Substitutions in a minibinder against Cas1

The target was the bacterial CRISPR-associated endonuclease Cas1.

Target sequence, possibly a single domain: MQLIDPKKFGLSSRTIIGKLSQNHFVIIKDRKSRIIMKDGNQILEQINLLHDNKQNIVISLATNAPVCSKATAFLMERGIDILSLEKH

Starting sequence of the 91-residue minibinder: NRQVRNLIQAAKEGDEYAVITLAKYYLFPPGKLTEEEREELIKVLEENEEGKREIVKKHFGLSDEELKEILKDKEKMKEFVKRVERELKSQ

Predicted structure:
Amino acid sequence: MQLIDPKKFGLSSRTIIGKLSQNHFVIIKDRKSRIIMKDGNQILEQINLLHDNKQNIVISLATNAPVCSKATAFLMERGIDILSLEKH
Amino acid sequence: NRQVRNLIQAAKEGDEYAVITLAKYYLFPPGKLTEEEREELIKVLEENEEGKREIVKKHFGLSDEELKEILKDKEKMKEFVKRVERELKSQ
């Protein structure tokens, strides 16, 4: 997975973005703490910035954290899939 | 919803990930899609292209008949969504 400079898309340098394919990007959250609605709203804001700066892309959340059911539904109802983040 | 529009376009072009993601999106609780989005997804899945139907059938373990019934019947759709939610939670 290729990491992308978030500043190219108007995102803070702390945002971790991966590229899985030509039109498929991921917001990467590598942490132990559960992703809750506050996190889901932040992720959506980051996704909106990506859409504002690059057309015709699909964006997913890639994480090793548990995601609460409300945050899962929130992202999925917007077409944002949640992928497992695996480490070597 | 830009994300859903991009998924539909990618699925029309044969993107396997987009087809699976749209199937997950369509299968979650009723009322999540606009009527227009639902009609476009149904058209993509109803194409006689074996590849798109096979991707969804393989991912969810469905027969041809089960997929057709789910796409046309709200009650079967609700039951299928419950099954998928249980399977996702058990992962």

All structures and binding effects described here were predicted by computation, and none was measured in a laboratory.

Step 1. Y26Q+L45V+K68E+K82E changed binder residues that had no stable target contact. Predicted affinity decreased relative to the parent sequence, meaning the best design so far, which only an improved variant replaced. The variant could not be placed reliably on the target, and contacts did not explain the loss.

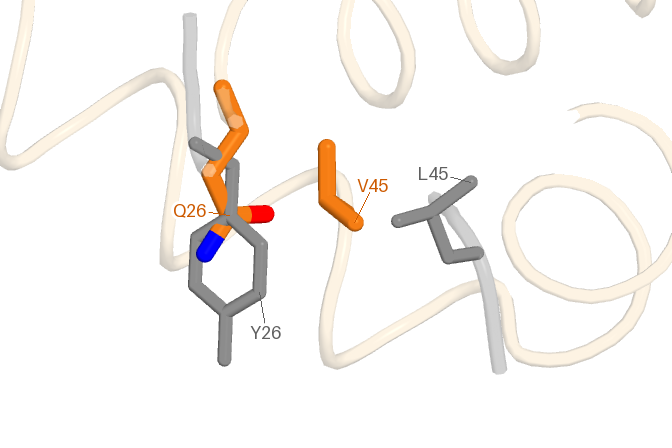
Y26Q and L45V overlaid on the parent pose, with old side chains gray and new ones orange; target residues, blue in close-ups, were too distant to draw. Throughout, dashed lines are the polar contacts of just the one model drawn; only those that persist from model to model count as bonds in the text.

Step 2. R2K+L7R+Y17M+F28Y replaced Arg2, which touched target His51 and Asp52; Leu7, on target Val58 and Gly79; Tyr17, on target His24; and Phe28, on target Met76. Relative to the parent sequence, the set weakened the modelled association. No dependable binding geometry emerged. Charge at the nonpolar Leu7 contact was one possible cause.

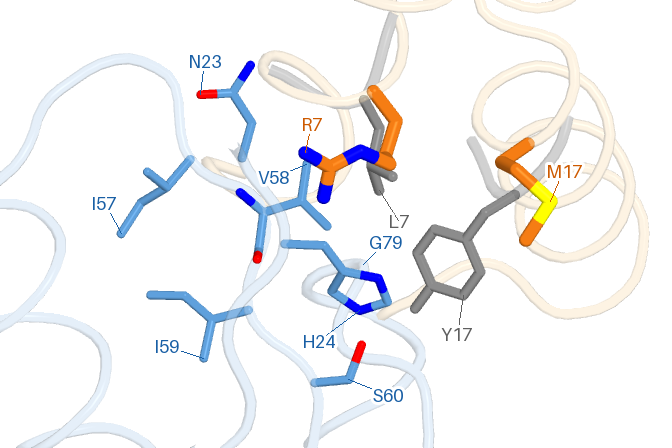
L7R and Y17M overlaid on the parent pose, near target His24, Val58 and Gly79.

Step 3. Q3V removed a helix 1 glutamine that hydrogen-bonded to target His51 and the backbone of Ile59 and Gly79, while packing against His51, Val58, Gly79 and Ile80. The variant was predicted to bind less tightly than the parent sequence. Its placement was uncertain, but a short, nonpolar valine presumably could not replace the amide's hydrogen bonds.

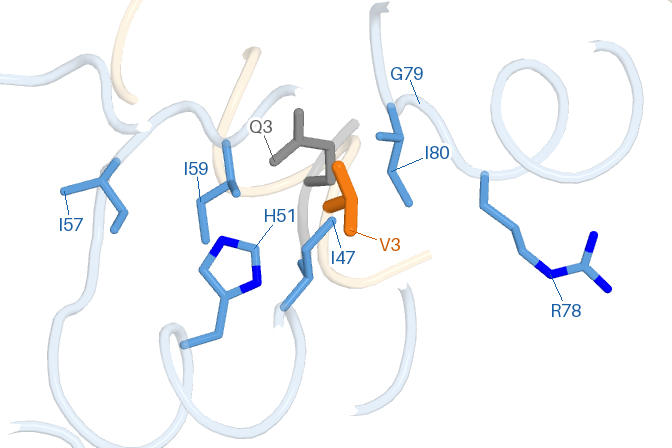
Q3V with target His51, Ile59, Gly79 and Ile80.

Step 4. N6M+Y17S+K32E altered Asn6, which lay against target Asn56 and bonded to the Ile57 backbone; Tyr17, on target His24; and Lys32, which grazed target Glu77. This variant was computed to bind worse. Its contacts could not be assigned, although loss of the amide or the aromatic ring may have contributed.

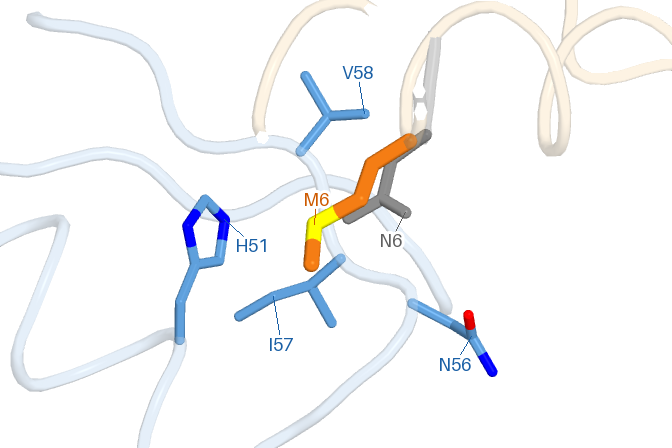
N6M with target His51, Asn56, Ile57 and Val58.

Step 5. R2V+Q3N+L7I+Y17M changed Arg2, salt-bridged to target Asp52, along with Gln3 and Leu7, both on target Val58 and Gly79, and Tyr17, on target His24. The predicted outcome was a loss of binding. No reliable complex was obtained; removing the charge and shortening the glutamine were both plausible costs.

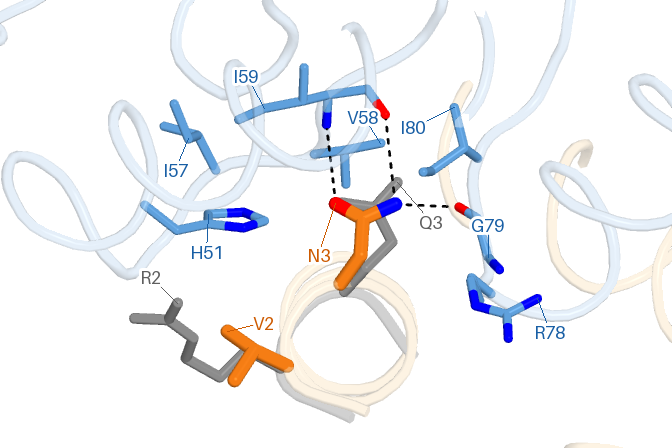
Q3N and R2V with target His51, Ile59 and Gly79.

Step 6. P29R+V44L+E46D changed residues in and around binder helix 3, none in stable contact with the target. The substitutions rendered the binder stickier in the model and were carried forward. Arg29 brushed target Glu77, Leu44 and Asp46 made no lasting contact, and binder Tyr25 lost its packing on target Met76. Attraction between arginine and glutamate may have helped, but its contribution was not isolated.

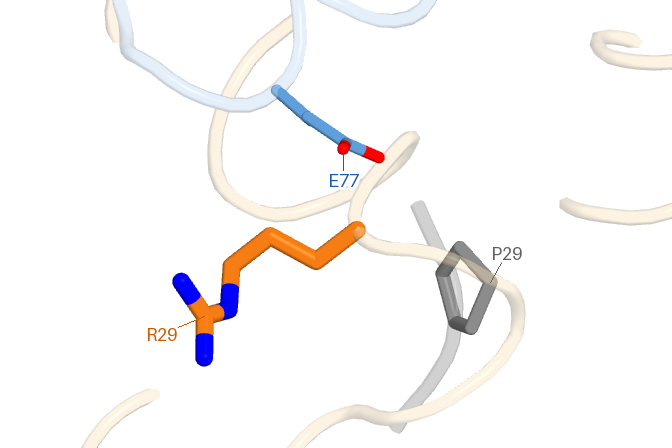
P29R beside target Glu77, with the earlier binder overlaid on the new pose.

Step 7. Q3R replaced the glutamine bonded to target His51 and the Ile59 and Gly79 backbone. Predicted affinity fell sharply relative to the parent sequence. The variant had no well-defined placement, possibly because arginine was too long for the site and lacked the amide's hydrogen-bond acceptor.

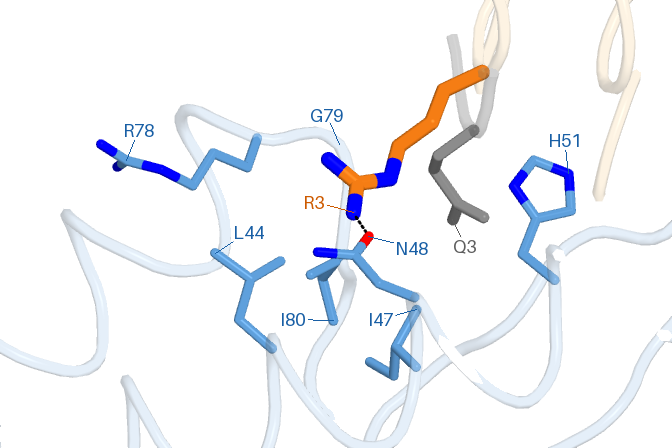
Q3R with target Leu44, Ile47, Asn48, His51 and Gly79.

Step 8. L45A shortened a helix 3 leucine that had no stable target contact. The substitution greatly strengthened the predicted association and was retained. Ala45 lightly touched target Thr72, Met76, Asp81 and Ile82. Binder Asp15 and Tyr17 gained hydrogen bonds to target Asn23 and Asp81, respectively, and binder Arg38 formed a salt bridge with target Glu77. The smaller side chain probably let helix 3 settle against the target, bringing other residues within reach of partners.

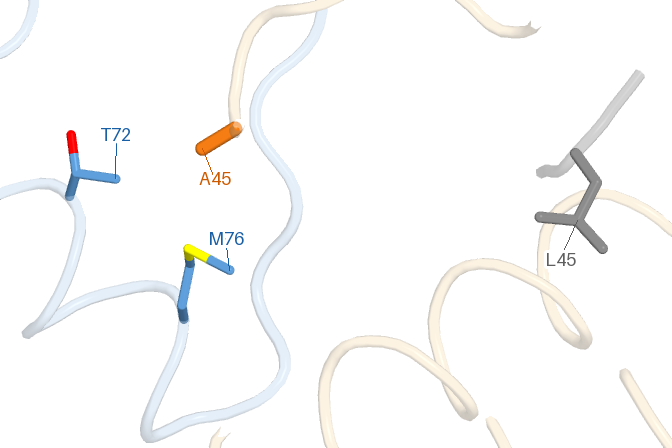
L45A near target Thr72 and Met76, with the earlier binder overlaid on the new pose.

Step 9. I42L altered a helix 3 residue packed against target Ser69, Thr72 and Ala73. The modelled complex was less tight than that of the parent sequence. Leu42 kept target Thr72 and Ala73 but lost Ser69. Binder Asp15 lost its bond to target Asn23, while binder Asn1 gained one to the target Arg78 backbone. Since the two side chains are isomers, shape probably made the difference.

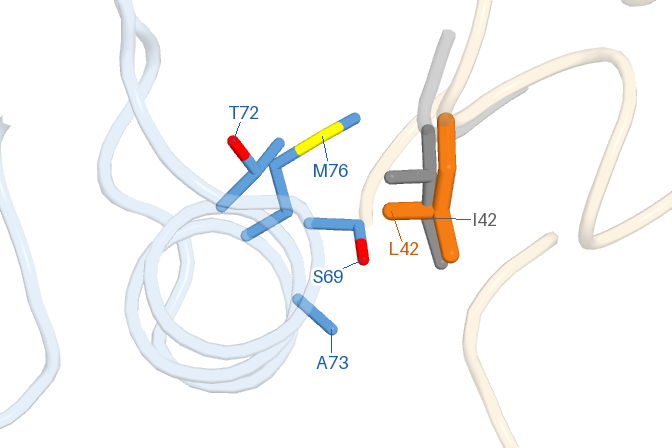
I42L with target Ser69, Thr72, Ala73 and Met76.

Step 10. Q3N+T21N+K52R changed the backbone-binding Gln3; Thr21, which grazed target Gly79 and Asp81; and Lys52, which paired with target Asp81 and bonded to the Ile82 backbone. The variant was predicted to bind worse. Asn3 kept the backbone bonds but lost packing on target Val58, Gly79 and Ile80. Asn21 rested on target Asp81, and Arg52 kept the salt bridge without the backbone bond. Preserving amide or charge was apparently insufficient when geometry changed.

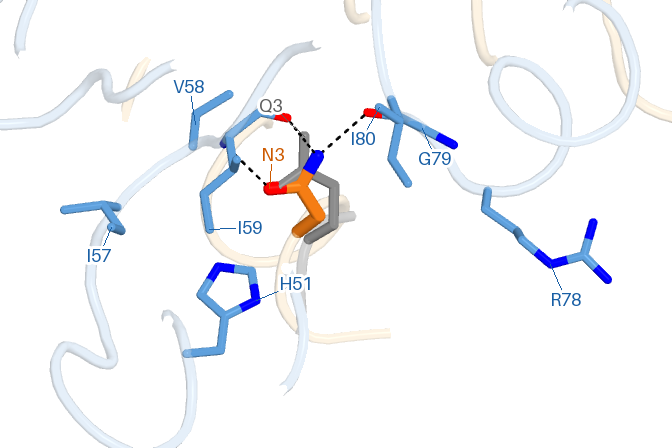
Q3N with target His51, Val58, Ile59, Gly79 and Ile80.

Step 11. R2K+Y17R+R29W+I42S replaced Arg2, paired with target Asp52; Tyr17, bonded to target Ser60 and Asp81; Arg29, near target Glu77; and Ile42, on target Ser69, Thr72 and Ala73. The outcome was a large loss of predicted binding. Lys2 traded the salt bridge for a bond to target Gln55, Arg17 kept only target His24, Trp29 made no lasting contact, and Ser42 lost target Ala73. These losses probably acted together.

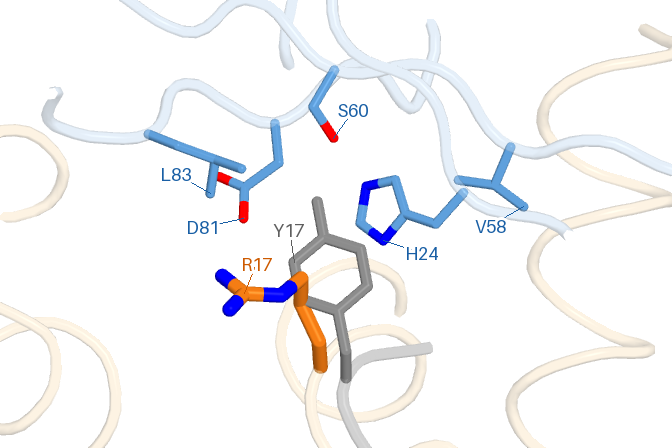
Y17R with target His24, Ser60, Asp81 and Leu83.

Step 12. F28Y added a hydroxyl to a helix 2 ring lying on target Ala73, Met76 and Glu77. It made the binder less sticky in the model. Tyr28 contacted target Thr72 in place of Glu77. Despite some new contacts elsewhere, binder Arg38 lost its salt bridge and binder Leu41 left target Met76. Accommodating the hydroxyl may have shifted the ring and disturbed its neighbours.

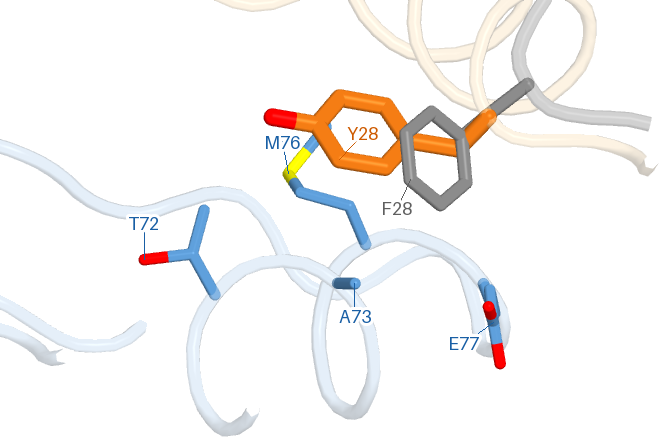
F28Y with target Thr72, Ala73, Met76 and Glu77.

Step 13. V4Y+N6Y+Q9K+K24M changed Val4, which grazed target Arg78 and Gly79; Asn6, on target Asn56 and Ile57; Gln9, without a stable contact; and Lys24, paired with target Asp81. Predicted affinity increased, and the variant became the parent sequence. Tyr6 spread across target His51, Gln55, Asn56 and Ile57, Lys9 reached target Asn56, and Met24 lay against target Met76, while Tyr4 had no steady partner. Broader packing may have outweighed the loss of the Lys24 salt bridge, the Asn6 backbone bond and the bond from Gln3 to target His51.

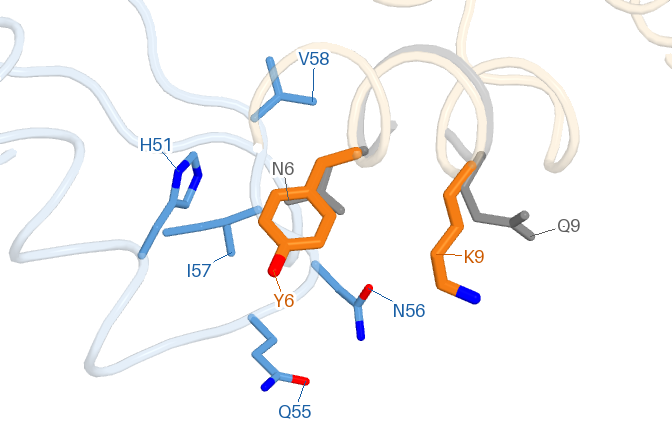
N6Y and Q9K with target His51, Gln55, Asn56 and Ile57.

Step 14. R2Q+T21N+Y25R+R38T replaced the arginines paired with target Asp52 and Glu77; Thr21, near target Asp81; and Tyr25, on target Glu77, Arg78 and Gly79. The set greatly weakened the computed association. No trustworthy arrangement was found, plausibly because salt bridges and aromatic packing were removed together.

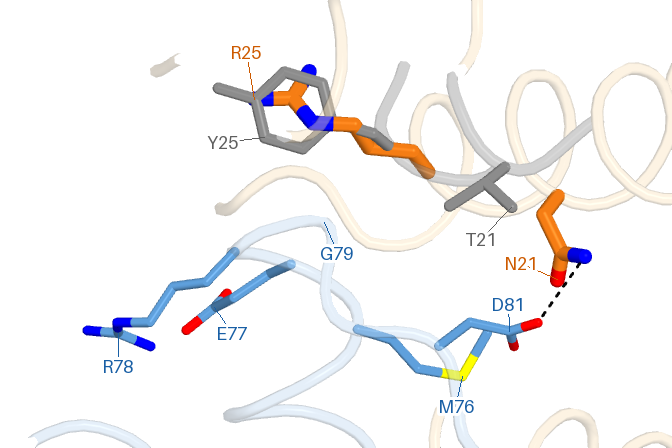
Y25R and T21N with target Glu77, Arg78, Gly79 and Asp81.

Step 15. Q3I replaced the glutamine that still bonded to the target backbone at Ile59 and Gly79. The variant was predicted to bind far less tightly than the parent sequence. Its position was unresolved; like valine, isoleucine presumably put a branched hydrocarbon where the target backbone needed a polar partner.

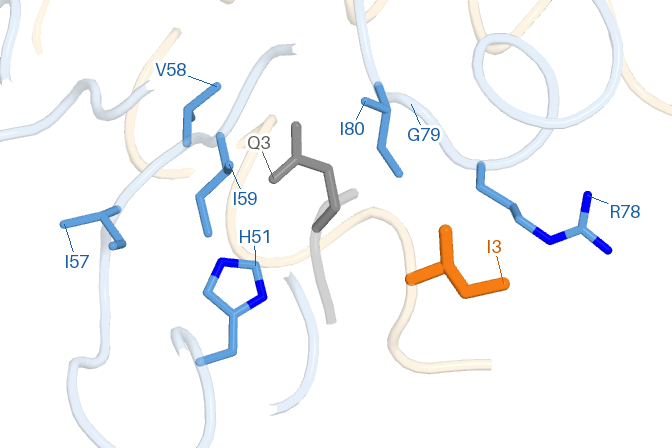
Q3I overlaid on the parent pose, near target Val58, Ile59, Gly79 and Ile80.

Step 16. L7H+Y17A+D46H changed Leu7, on target Val58 and Gly79; Tyr17, which contacted target His24, Ser60, Asp81 and Leu83; and Asp46, which grazed target Val67 and Ile82. Modelled binding was much worse. His7 kept only target Val58, Ala17 had no stable contact, and binder Gln3 lost packing on target Val58 and Ile80. Closer contact of His46 with target Val67 and Ile82 apparently could not compensate.

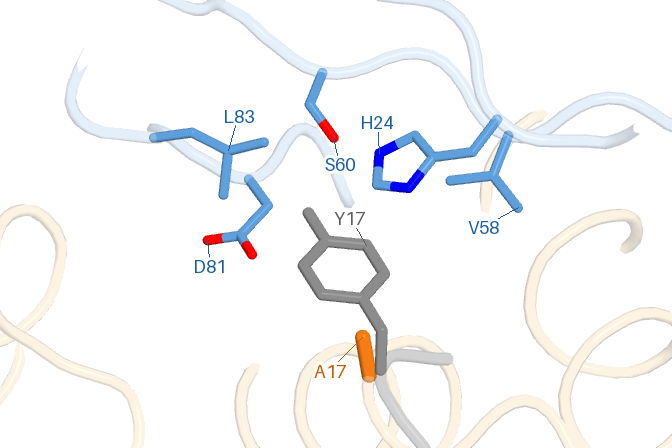
Y17A with target His24, Ser60, Asp81 and Leu83.

Step 17. L7F enlarged the helix 1 leucine resting on target Val58 and Gly79. The predicted outcome was a large loss of binding. The new contacts could not be established, but the rigid ring was probably too bulky for this closely packed site.

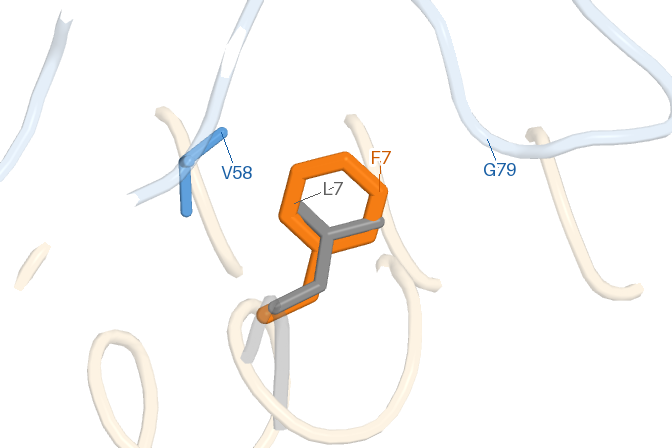
L7F with target Val58 and Gly79.

Step 18. Q3M+Y6R+K9Y+A10L changed the backbone-binding Gln3; Tyr6, on target His51 and Gln55 to Ile57; Lys9, on target Asn56; and Ala10, which grazed target Val58. The binder became far less sticky in the model. Met3 packed in the same site without hydrogen bonds, and Arg6 bonded to target His51 but lost Gln55 and Asn56. Tyr9 kept target Asn56, and Leu10 contacted target Asn23, Ile57 and Val58. Added nonpolar contact seemingly did not offset the lost amide and ring.

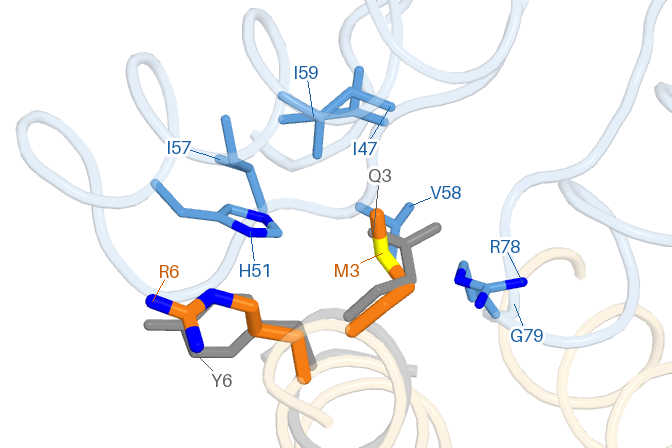
Q3M and Y6R with target His51, Ile57, Ile59 and Gly79.

Step 19. N1V+R29V+R38V replaced Asn1, which brushed target Leu44, Asn48 and Arg78, and the arginines that held the backbone and side chain of target Glu77. Predicted affinity dropped steeply relative to the parent sequence. Val1 lay against target Arg78, but Val29 and Val38 made no lasting contact, and binder Ile42 and Ala45 lost packing on target Ala73 and Met76, respectively. Releasing target Glu77 may have loosened binder helix 3.

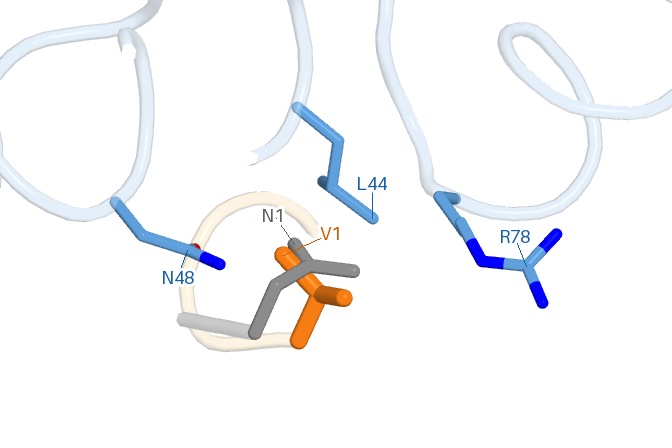
N1V with target Leu44, Asn48 and Arg78.

The best design came from step 13 and carried V4Y+N6Y+Q9K+K24M+P29R+V44L+L45A+E46D. It was predicted to bind far better than the starting sequence, and its interface was modelled with confidence.

Final sequence: NRQYRYLIKAAKEGDEYAVITLAMYYLFRPGKLTEEEREELIKLADENEEGKREIVKKHFGLSDEELKEILKDKEKMKEFVKRVERELKSQ

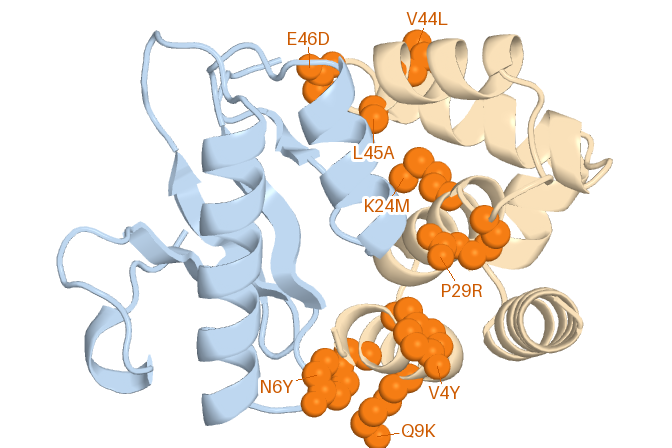
The final complex, with the target pale blue, the binder pale orange and side chains that differ from the start as orange spheres.

In binder helix 1, the predictions favored glutamine at position 3, whose amide and length appeared to combine bonds to the target Ile59 and Gly79 backbone with close packing. They also favored leucine at 7, against target Val58 and Gly79. In helices 2 and 3, single substitutions supported phenylalanine at 28, isoleucine at 42 and, above all, a small alanine at 45, all facing the target helix that carries Thr72 and Met76.

Combined substitutions gave less direct support for tyrosines at binder positions 6, 17 and 25, with Tyr17 also bonding to target Ser60 and Asp81, and for methionine at 24 against target Met76. They likewise favored positive side chains opposite the target's acids: binder Arg2 at Asp52, Arg29 and Arg38 at Glu77, and Lys52 at Asp81. The predictions disfavored every tested replacement of binder Gln3, extra bulk at 7 or 45, a hydroxyl at 28, altered branching at 42, and sets that removed Tyr17 or the interface arginines.